Biochemist: The target is an Hcp1 family type VI secretion system effector from Enterobacterales: MSSSIFLQIDSIDGESTDSKHKKWIELEHVNFGAFNHARIADSGKRKITVGAADFRTIDCVKVMDSSSIKLLSAVAQGTAIKKVKLEICTIFKGEMHPYAEVEMDECVISDVHETCSRGGEFPQEQISITYSKIKWTFTPLKEDGTKGDKVGPEGWDLIENKKQ

The starting design is a 66-residue minibinder: QNLLKEFTDKELVRFAKFLEKQYLKFKDKNQRKVFVRAAKNVGKEFLKRGMDKAYEERRKFYEKYE

Predicted complex (target, then binder):
């Protein structure tokens, strides 16, 4: 099984020619997630205390492309980006199925760096994106290749530290 | 870049607070610079809108960490 990963950043076009992701940025790798420092607080009673949720930056690896200049400029200028979308797709019987969709609001690209090795094909670049809101939707694929029921959207507001 | 014009006043204040939280979260001085730059852009937009109190509150935050 293989996955295709597409990233859309407001006002910054990539080079995707996929019919449903035209001008999106194609990624080779993405890392994101959330964690919480849940603790058992005990002052004579057994209580589980859930700390504030924390969310990782969206860390992406991609081949350098036409978006790269604007990405570098966005870091240098501290550009506010209103929306970023991530779609993780699987291919089933030749059809693209977006089974995970992540949407982030009020973003800043916090880091961009390039890596190029002598003898390599194209430079690689890594980008990190911070966000103030995130939501995600999952659409499973059934064994017969039809879409299952959507799960979500579920989301989090990182400023107010609460469910969206 | 002038994407901040699309923010409502409330969204702009929210975003300023987000930038302050990010500034505190990152310990690498170079990574912090992007949030300072973004905050300066927000500050200019506050002044354009006449939101002088919001501007001053944000400025005081960053002065504390110089």
């Amino acid at each position: 099984m293989s996955s295709s990963i597409f990233l859309q950043i407001d006002s910054i076009d990539g080079e995707s020619t996929d019919s449903k992701h035209k001008k999106w940025i194609e990624l080779e790798h993405v890392n994101f997630g959330a964690f919480n420092h849940a603790r058992i607080a005990d002052s004579g009673k057994r209580k589980i205390t859930v700390g504030a949720a924390d969310f990782r930056t969206i860390d992406c690896v991609k081949v350098m492309d036409s978006s790269s200049i604007k990405l570098l400029s966005a870091v240098a200028q501290g550009t506010a980006i209103k929306k970023v979308k991530l779609e993780i797709c699987t291919i089933f019987k030749g059809e693209m199925h977006p089974y995970a969709e992540v949407e982030m609001d009020e973003c800043v690209i916090s880091d961009v760096h390039e890596t190029c090795s002598r003898g390599g094909e194209f430079p690689q670049e890594q980008i990190s994106i911070t966000y103030s809101k995130i939501k995600w939707t999952f659409t499973p694929l059934k064994e017969d290749g039809t879409k299952g029921d959507k799960v979500g959207p579920e989301g989090w507001d990182l400023i107010e530290n609460k469910k969206q | 870049q002038n994407l901040l014009k699309e923010f409502t006043d409330k969204e702009l204040v929210r975003f300023a607070k987000f930038l302050e939280k990010q500034y505190l979260k990152f310990k690498d001085k170079n990574q912090r610079k992007v949030f300072v730059r973004a905050a300066k852009n927000v500050g200019k937009e506050f002044l354009k809108r006449g939101m002088d109190k919001a501007y001053e509150e944000r400025r005081k935050f960053y002065e504390k960490y110089e």

Where does it sit?

Structural biologist: Across several target strands and their neighboring loops. The binder's Phe7 and Phe15 lie near the target's Glu106, while its Phe18 and Phe35 flank the target's Thr130. Its Glu11, Arg14 and Lys25 form salt bridges. All structures and changes in binding here are computed, not measured.

Biochemist: What affinity change is expected from Gln1His + Phe35His in the binder?

Structural biologist: None to speak of, so the starting design remains the incumbent, our best so far. Phe35 rests against the target's Val108, Ser110 and Thr130. Histidine loses Ser110 but hydrogen-bonds to Thr130, perhaps an even trade. Residue 1 only grazes the target either way.

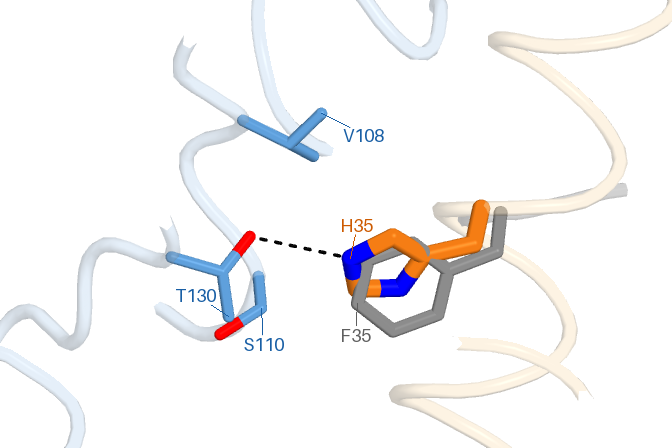
Phe35His beside target Val108, Ser110 and Thr130, with the old side chain gray, the new one orange and target residues blue. The close-ups each come from a single predicted structure, whose polar contacts are dashed; some don't hold up in repeat predictions, and the text doesn't count them.

Biochemist: Is Leu3Asn + Phe18Leu predicted to be better, worse or tied?

Structural biologist: Better, and it becomes the incumbent. Leu3 merely brushes the target, whereas Asn3 hydrogen-bonds to the backbone of its Ala80. The smaller Leu18 gives up target Thr130 but keeps Tyr131, Ser132 and Ile159. The new polar anchor may help, though either mutation could be responsible.

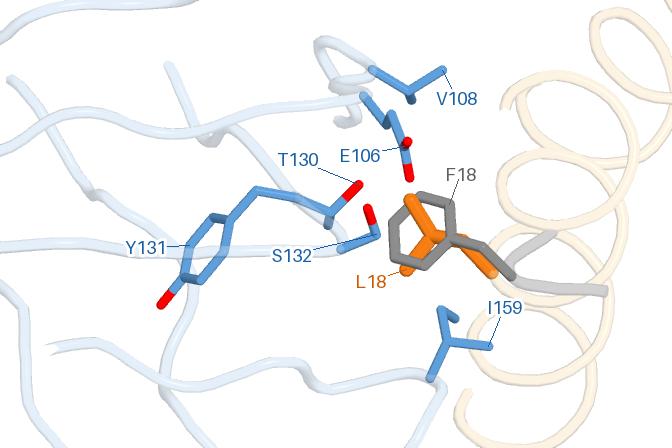
Phe18Leu with target Thr130, Tyr131, Ser132 and Ile159.

Biochemist: How does Phe7Tyr + Arg37Glu affect modelled binding strength?

Structural biologist: It falls sharply. In the incumbent, Phe7 touches the target's Ala80, Lys82 and Glu106; tyrosine retains only Lys82, suggesting its hydroxyl fits poorly. Glu37 also loses most of the contact arginine makes with target Gln77 and Gly78.

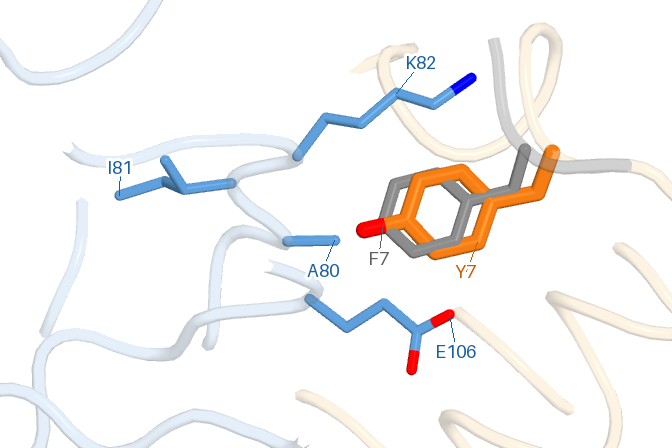
Phe7Tyr with target Ala80, Lys82 and Glu106.

Biochemist: What should Glu6Asp + Ala38Val do to affinity?

Structural biologist: A decrease is predicted. Residue 6 keeps its backbone hydrogen bond to target Lys82, and Val38 reaches target Val108 as well as Gly78. However, the binder's Arg14 stops packing against target Glu106 and Lys133, so the local gain may come at a cost elsewhere.

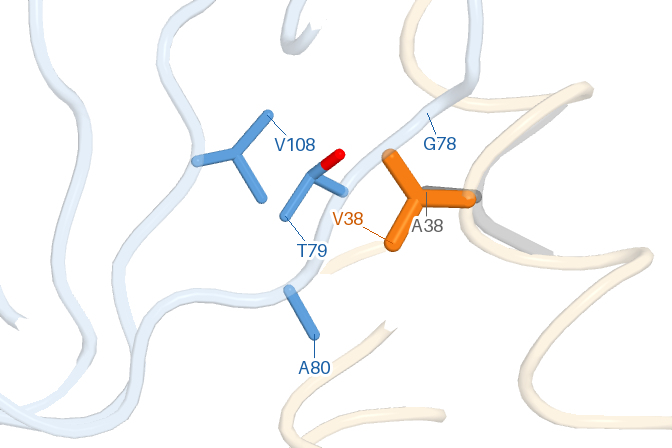
Ala38Val with target Gly78, Ala80 and Val108.

Biochemist: How do the predictions rank Phe7Arg + Arg37Trp against the incumbent?

Structural biologist: Far worse. Arg7 lies against target Lys82 but loses Ala80 and Glu106, and the binder's Glu6 loses its backbone hydrogen bond. Trp37 keeps target Gln77 but not Gly78. A flexible, charged chain at 7 probably cannot replace the ring's flat, nonpolar face.

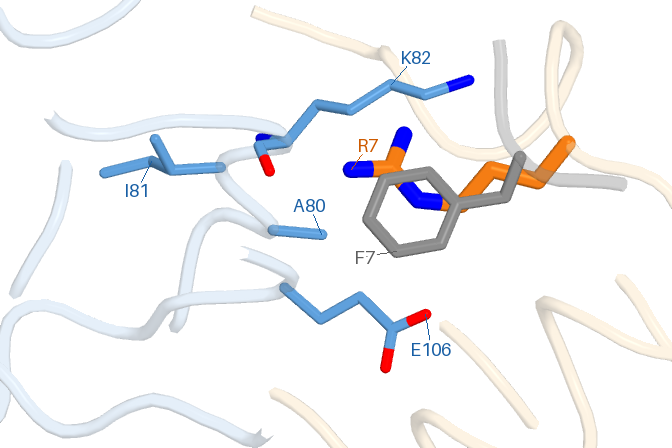
Phe7Arg with target Ala80, Lys82 and Glu106.

Biochemist: What is the impact of Phe7Glu + Arg14Gly?

Structural biologist: Predicted binding is much weaker. The mutant cannot be placed reliably, so its contacts are unknown. It lacks both the Phe7 ring and the arginine that forms salt bridges with target Glu106 and Asp157 and a hydrogen bond with Ser132. Plausibly, two anchors go at once.

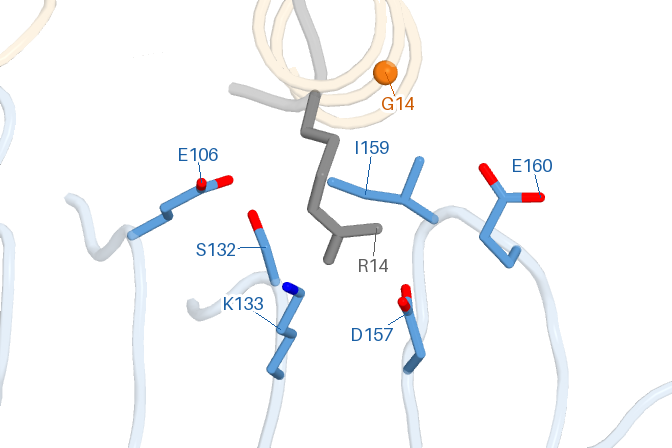
Arg14Gly with target Glu106, Ser132, Lys133 and Asp157.

Biochemist: What is the expected affinity change for Glu6Leu + Glu11Asp?

Structural biologist: A decrease. Leu6 preserves the backbone bond to target Lys82 and adds packing there. The shorter Asp11 loses glutamate's salt bridge to that lysine while staying near target Glu106, which may leave repulsion without the compensating attraction.

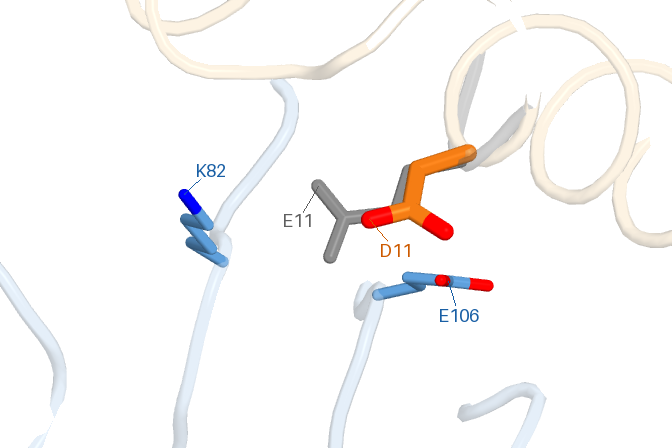
Glu11Asp with target Lys82 and Glu106.

Biochemist: Better, worse or a tie for Phe15Trp + Lys21Glu?

Structural biologist: Far worse, by prediction. Trp15 meets the same target residues as phenylalanine: Ala80, Glu106, Cys107 and Val108. But the binder's Phe7 loses its hold on the first two, perhaps crowded by the larger ring. Glu21 also forfeits lysine's hydrogen bond to the backbone of target Leu158.

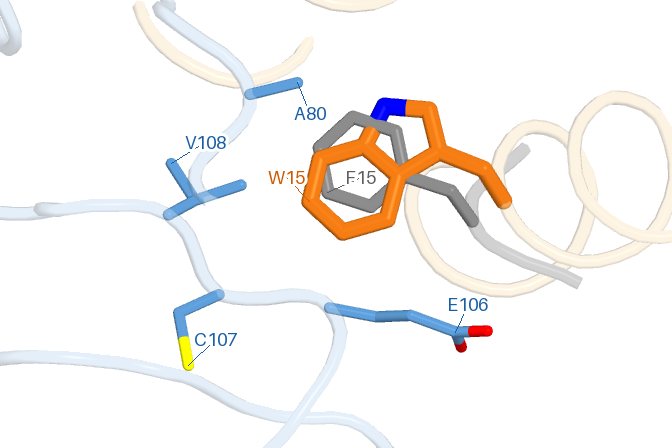
Phe15Trp with target Ala80, Glu106, Cys107 and Val108.

Biochemist: How does binding respond to Leu18Val + Ala38Val?

Structural biologist: Its computed strength is about the same, and the incumbent stays. The shorter Val18 loses target Tyr131 while keeping Ser132 and Ile159. Val38 adds target Ala80 and Val108 to alanine's contact with Gly78. These gains and losses may cancel.

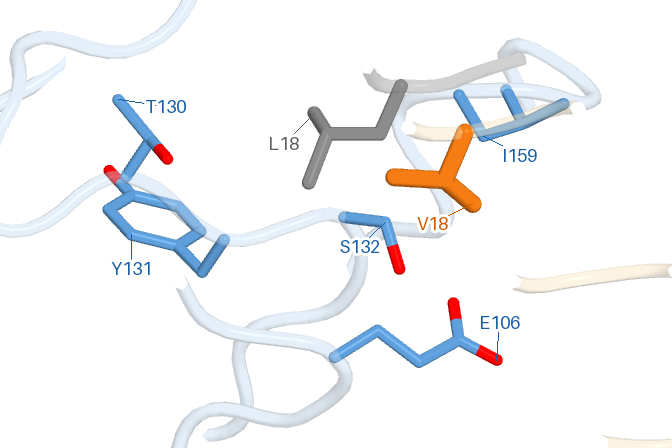
Leu18Val with target Tyr131, Ser132 and Ile159.

Biochemist: What change in affinity is predicted for Glu6Lys + Lys21Leu?

Structural biologist: Essentially none, so neither mutation is kept. Residue 6 bonds to target Lys82 through its backbone, which may explain why reversing its charge is tolerated. Leu21 loses the hydrogen bond to target Leu158, suggesting that bond is dispensable in this pairing.

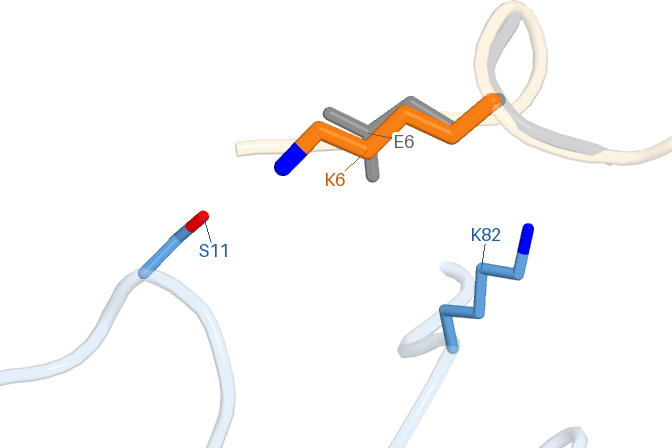
Glu6Lys with target Ser11 and Lys82.

Biochemist: Where does Leu18Tyr + Lys21Val rank?

Structural biologist: It is predicted to be worse. Tyr18 keeps leucine's contacts, adds target Thr130 and hydrogen-bonds to the backbone of Tyr131. Meanwhile, Val21 loses target Leu158, and the binder's Lys17 comes away from target Ile159. Extra contacts at one position need not improve the whole interface.

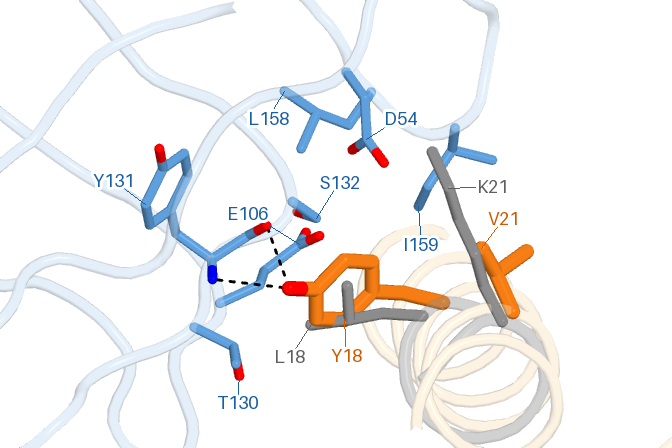
Leu18Tyr + Lys21Val with target Thr130, Tyr131, Leu158 and Ile159.

Biochemist: What does Glu11Ile + Leu18Gln do to modelled binding strength?

Structural biologist: It lowers it. Ile11 exchanges the salt bridge with target Lys82 for packing against Glu106, while the binder's Phe7 and Arg14 lose their packing on that glutamate. Gln18 adds a hydrogen bond to the backbone of target Tyr131, but its polar amide may suit the nearby Ile159 less well than leucine does.

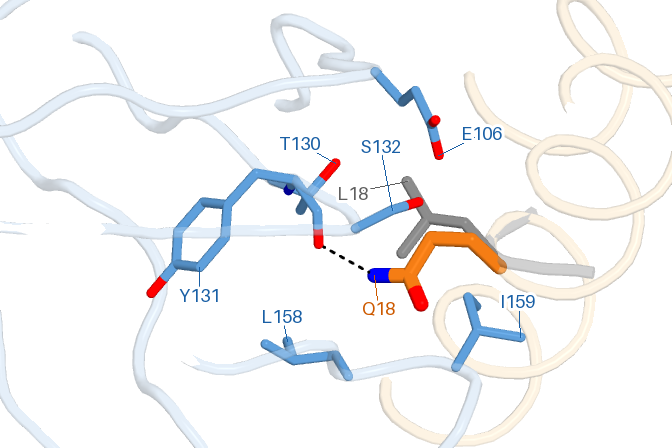
Leu18Gln with target Tyr131, Ser132 and Ile159.

Biochemist: And the expected affinity change for Glu6Val + Glu11Lys?

Structural biologist: A decrease. Val6 touches target Lys82 without the backbone hydrogen bond. Lys11 loses the salt bridge to Lys82 and lies against target Glu106 without forming a new one. Losing both polar links could contribute, though the contacts alone don't settle it.

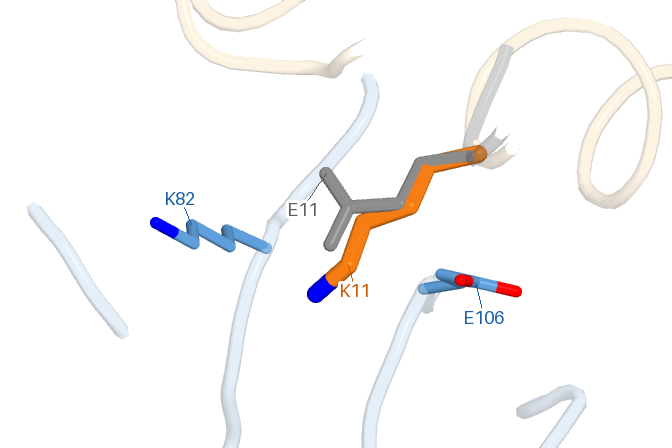
Glu11Lys with target Lys82 and Glu106.

Biochemist: Would you call Glu11Met + Phe15Gln better, worse or tied?

Structural biologist: A predicted tie, leaving the incumbent in place. Met11 trades the salt bridge for packing along target Lys82 and Glu106. Gln15 only skims the patch that phenylalanine covers, and the binder's Glu6 loses its backbone bond. Methionine may compensate, but the contacts don't readily explain why these losses cost so little.

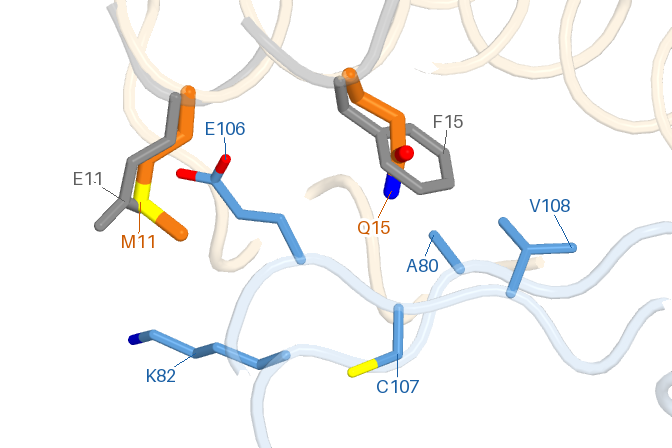
Glu11Met + Phe15Gln with target Ala80, Lys82, Glu106 and Val108.

Biochemist: What effect does Gln1Asp + Lys60Glu have on binding strength?

Structural biologist: It is predicted to increase, and this mutant becomes the incumbent. Neither position has a steady target contact before or after. Elsewhere, the binder's Gln31 gains a hydrogen bond to target Ser110 and its Phe26 reaches target Thr57, while packing on target Val75 and Gln77 is lost. The added negative charge might act indirectly, but the cause is unclear.

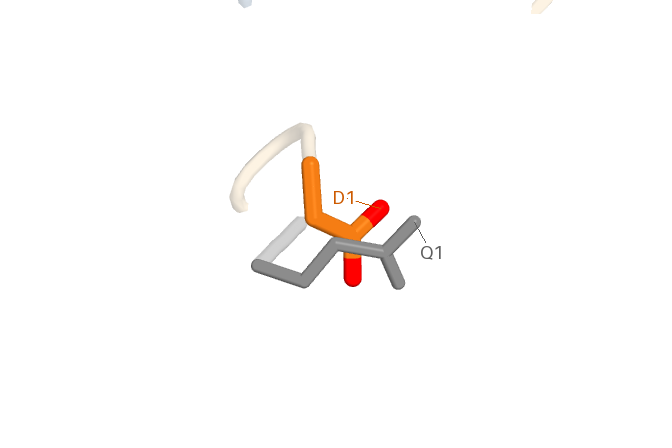
Gln1Asp, with no target residue close enough to be drawn.

Biochemist: What is expected of affinity with Lys21Leu + Ala39Gly?

Structural biologist: A decrease. Leu21 again loses the bond to target Leu158, and the newly gained contacts with Thr57 and Ser110 disappear. Neither alanine nor glycine at 39 holds the target. Since Lys21Leu is tolerated alongside Glu6Lys, glycine loosening the second helix is a reasonable suspicion, although the backgrounds differ.

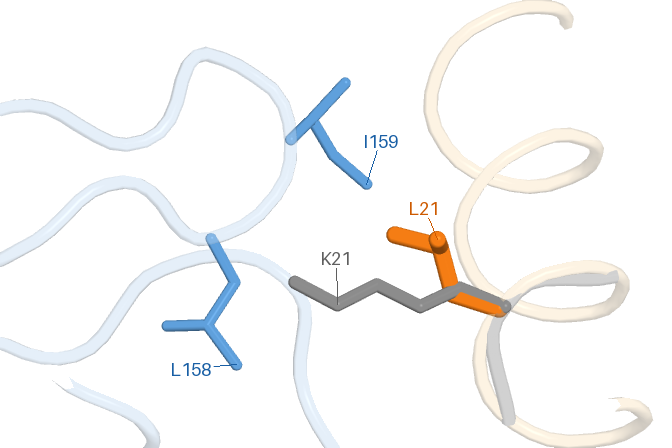
Lys21Leu with target Leu158 and Ile159.

Biochemist: Which design comes out best overall?

Structural biologist: The one carrying Gln1Asp + Leu3Asn + Phe18Leu + Lys60Glu. It is predicted to bind far better than the start, with a confidently modelled interface: DNNLKEFTDKELVRFAKLLEKQYLKFKDKNQRKVFVRAAKNVGKEFLKRGMDKAYEERREFYEKYE

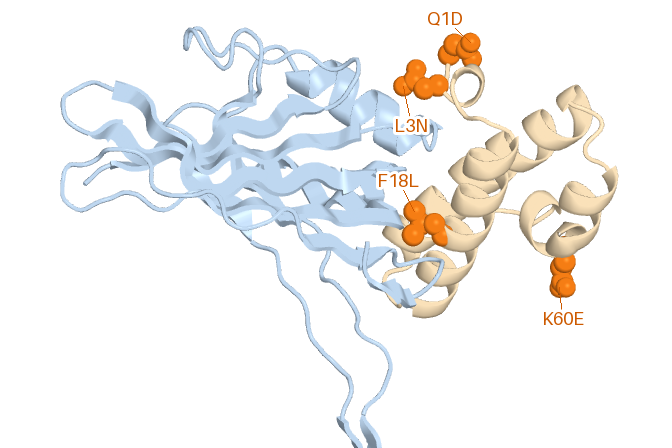
The final complex, with the target pale blue, the binder pale orange and side chains that differ from the start as orange spheres.

Biochemist: So what does this target want from a binder?

Structural biologist: The predictions favor nonpolar packing bordered by polar anchors, although paired mutations make each residue's role an inference. They favor keeping the binder's Phe7 against target Ala80, Lys82 and Glu106, and its Arg14 at the acidic pair Glu106 and Asp157. Every mutant replacing Phe7 fares far worse, though each also removes an arginine.

At binder position 18, a modest aliphatic side chain seems to suit target Ser132 and Ile159. At 11, glutamate or possibly methionine serves, each reaching target Lys82. The binder's Phe15 and Phe35 cover target Val108, though mutants with glutamine and histidine, respectively, tie. Around these, its Asn3, Lys21 and Gln31 supply hydrogen bonds, and its Lys25 pairs with target Asp54. Acidic residues at binder positions 1 and 60 are favored together.

The predictions argue against mutants with tryptophan at 15, tyrosine or glutamine at 18, glycine at 14 or 39, or a residue at 11 that loses touch with target Lys82. Judge any added contact by what the rest of the interface gives up for it.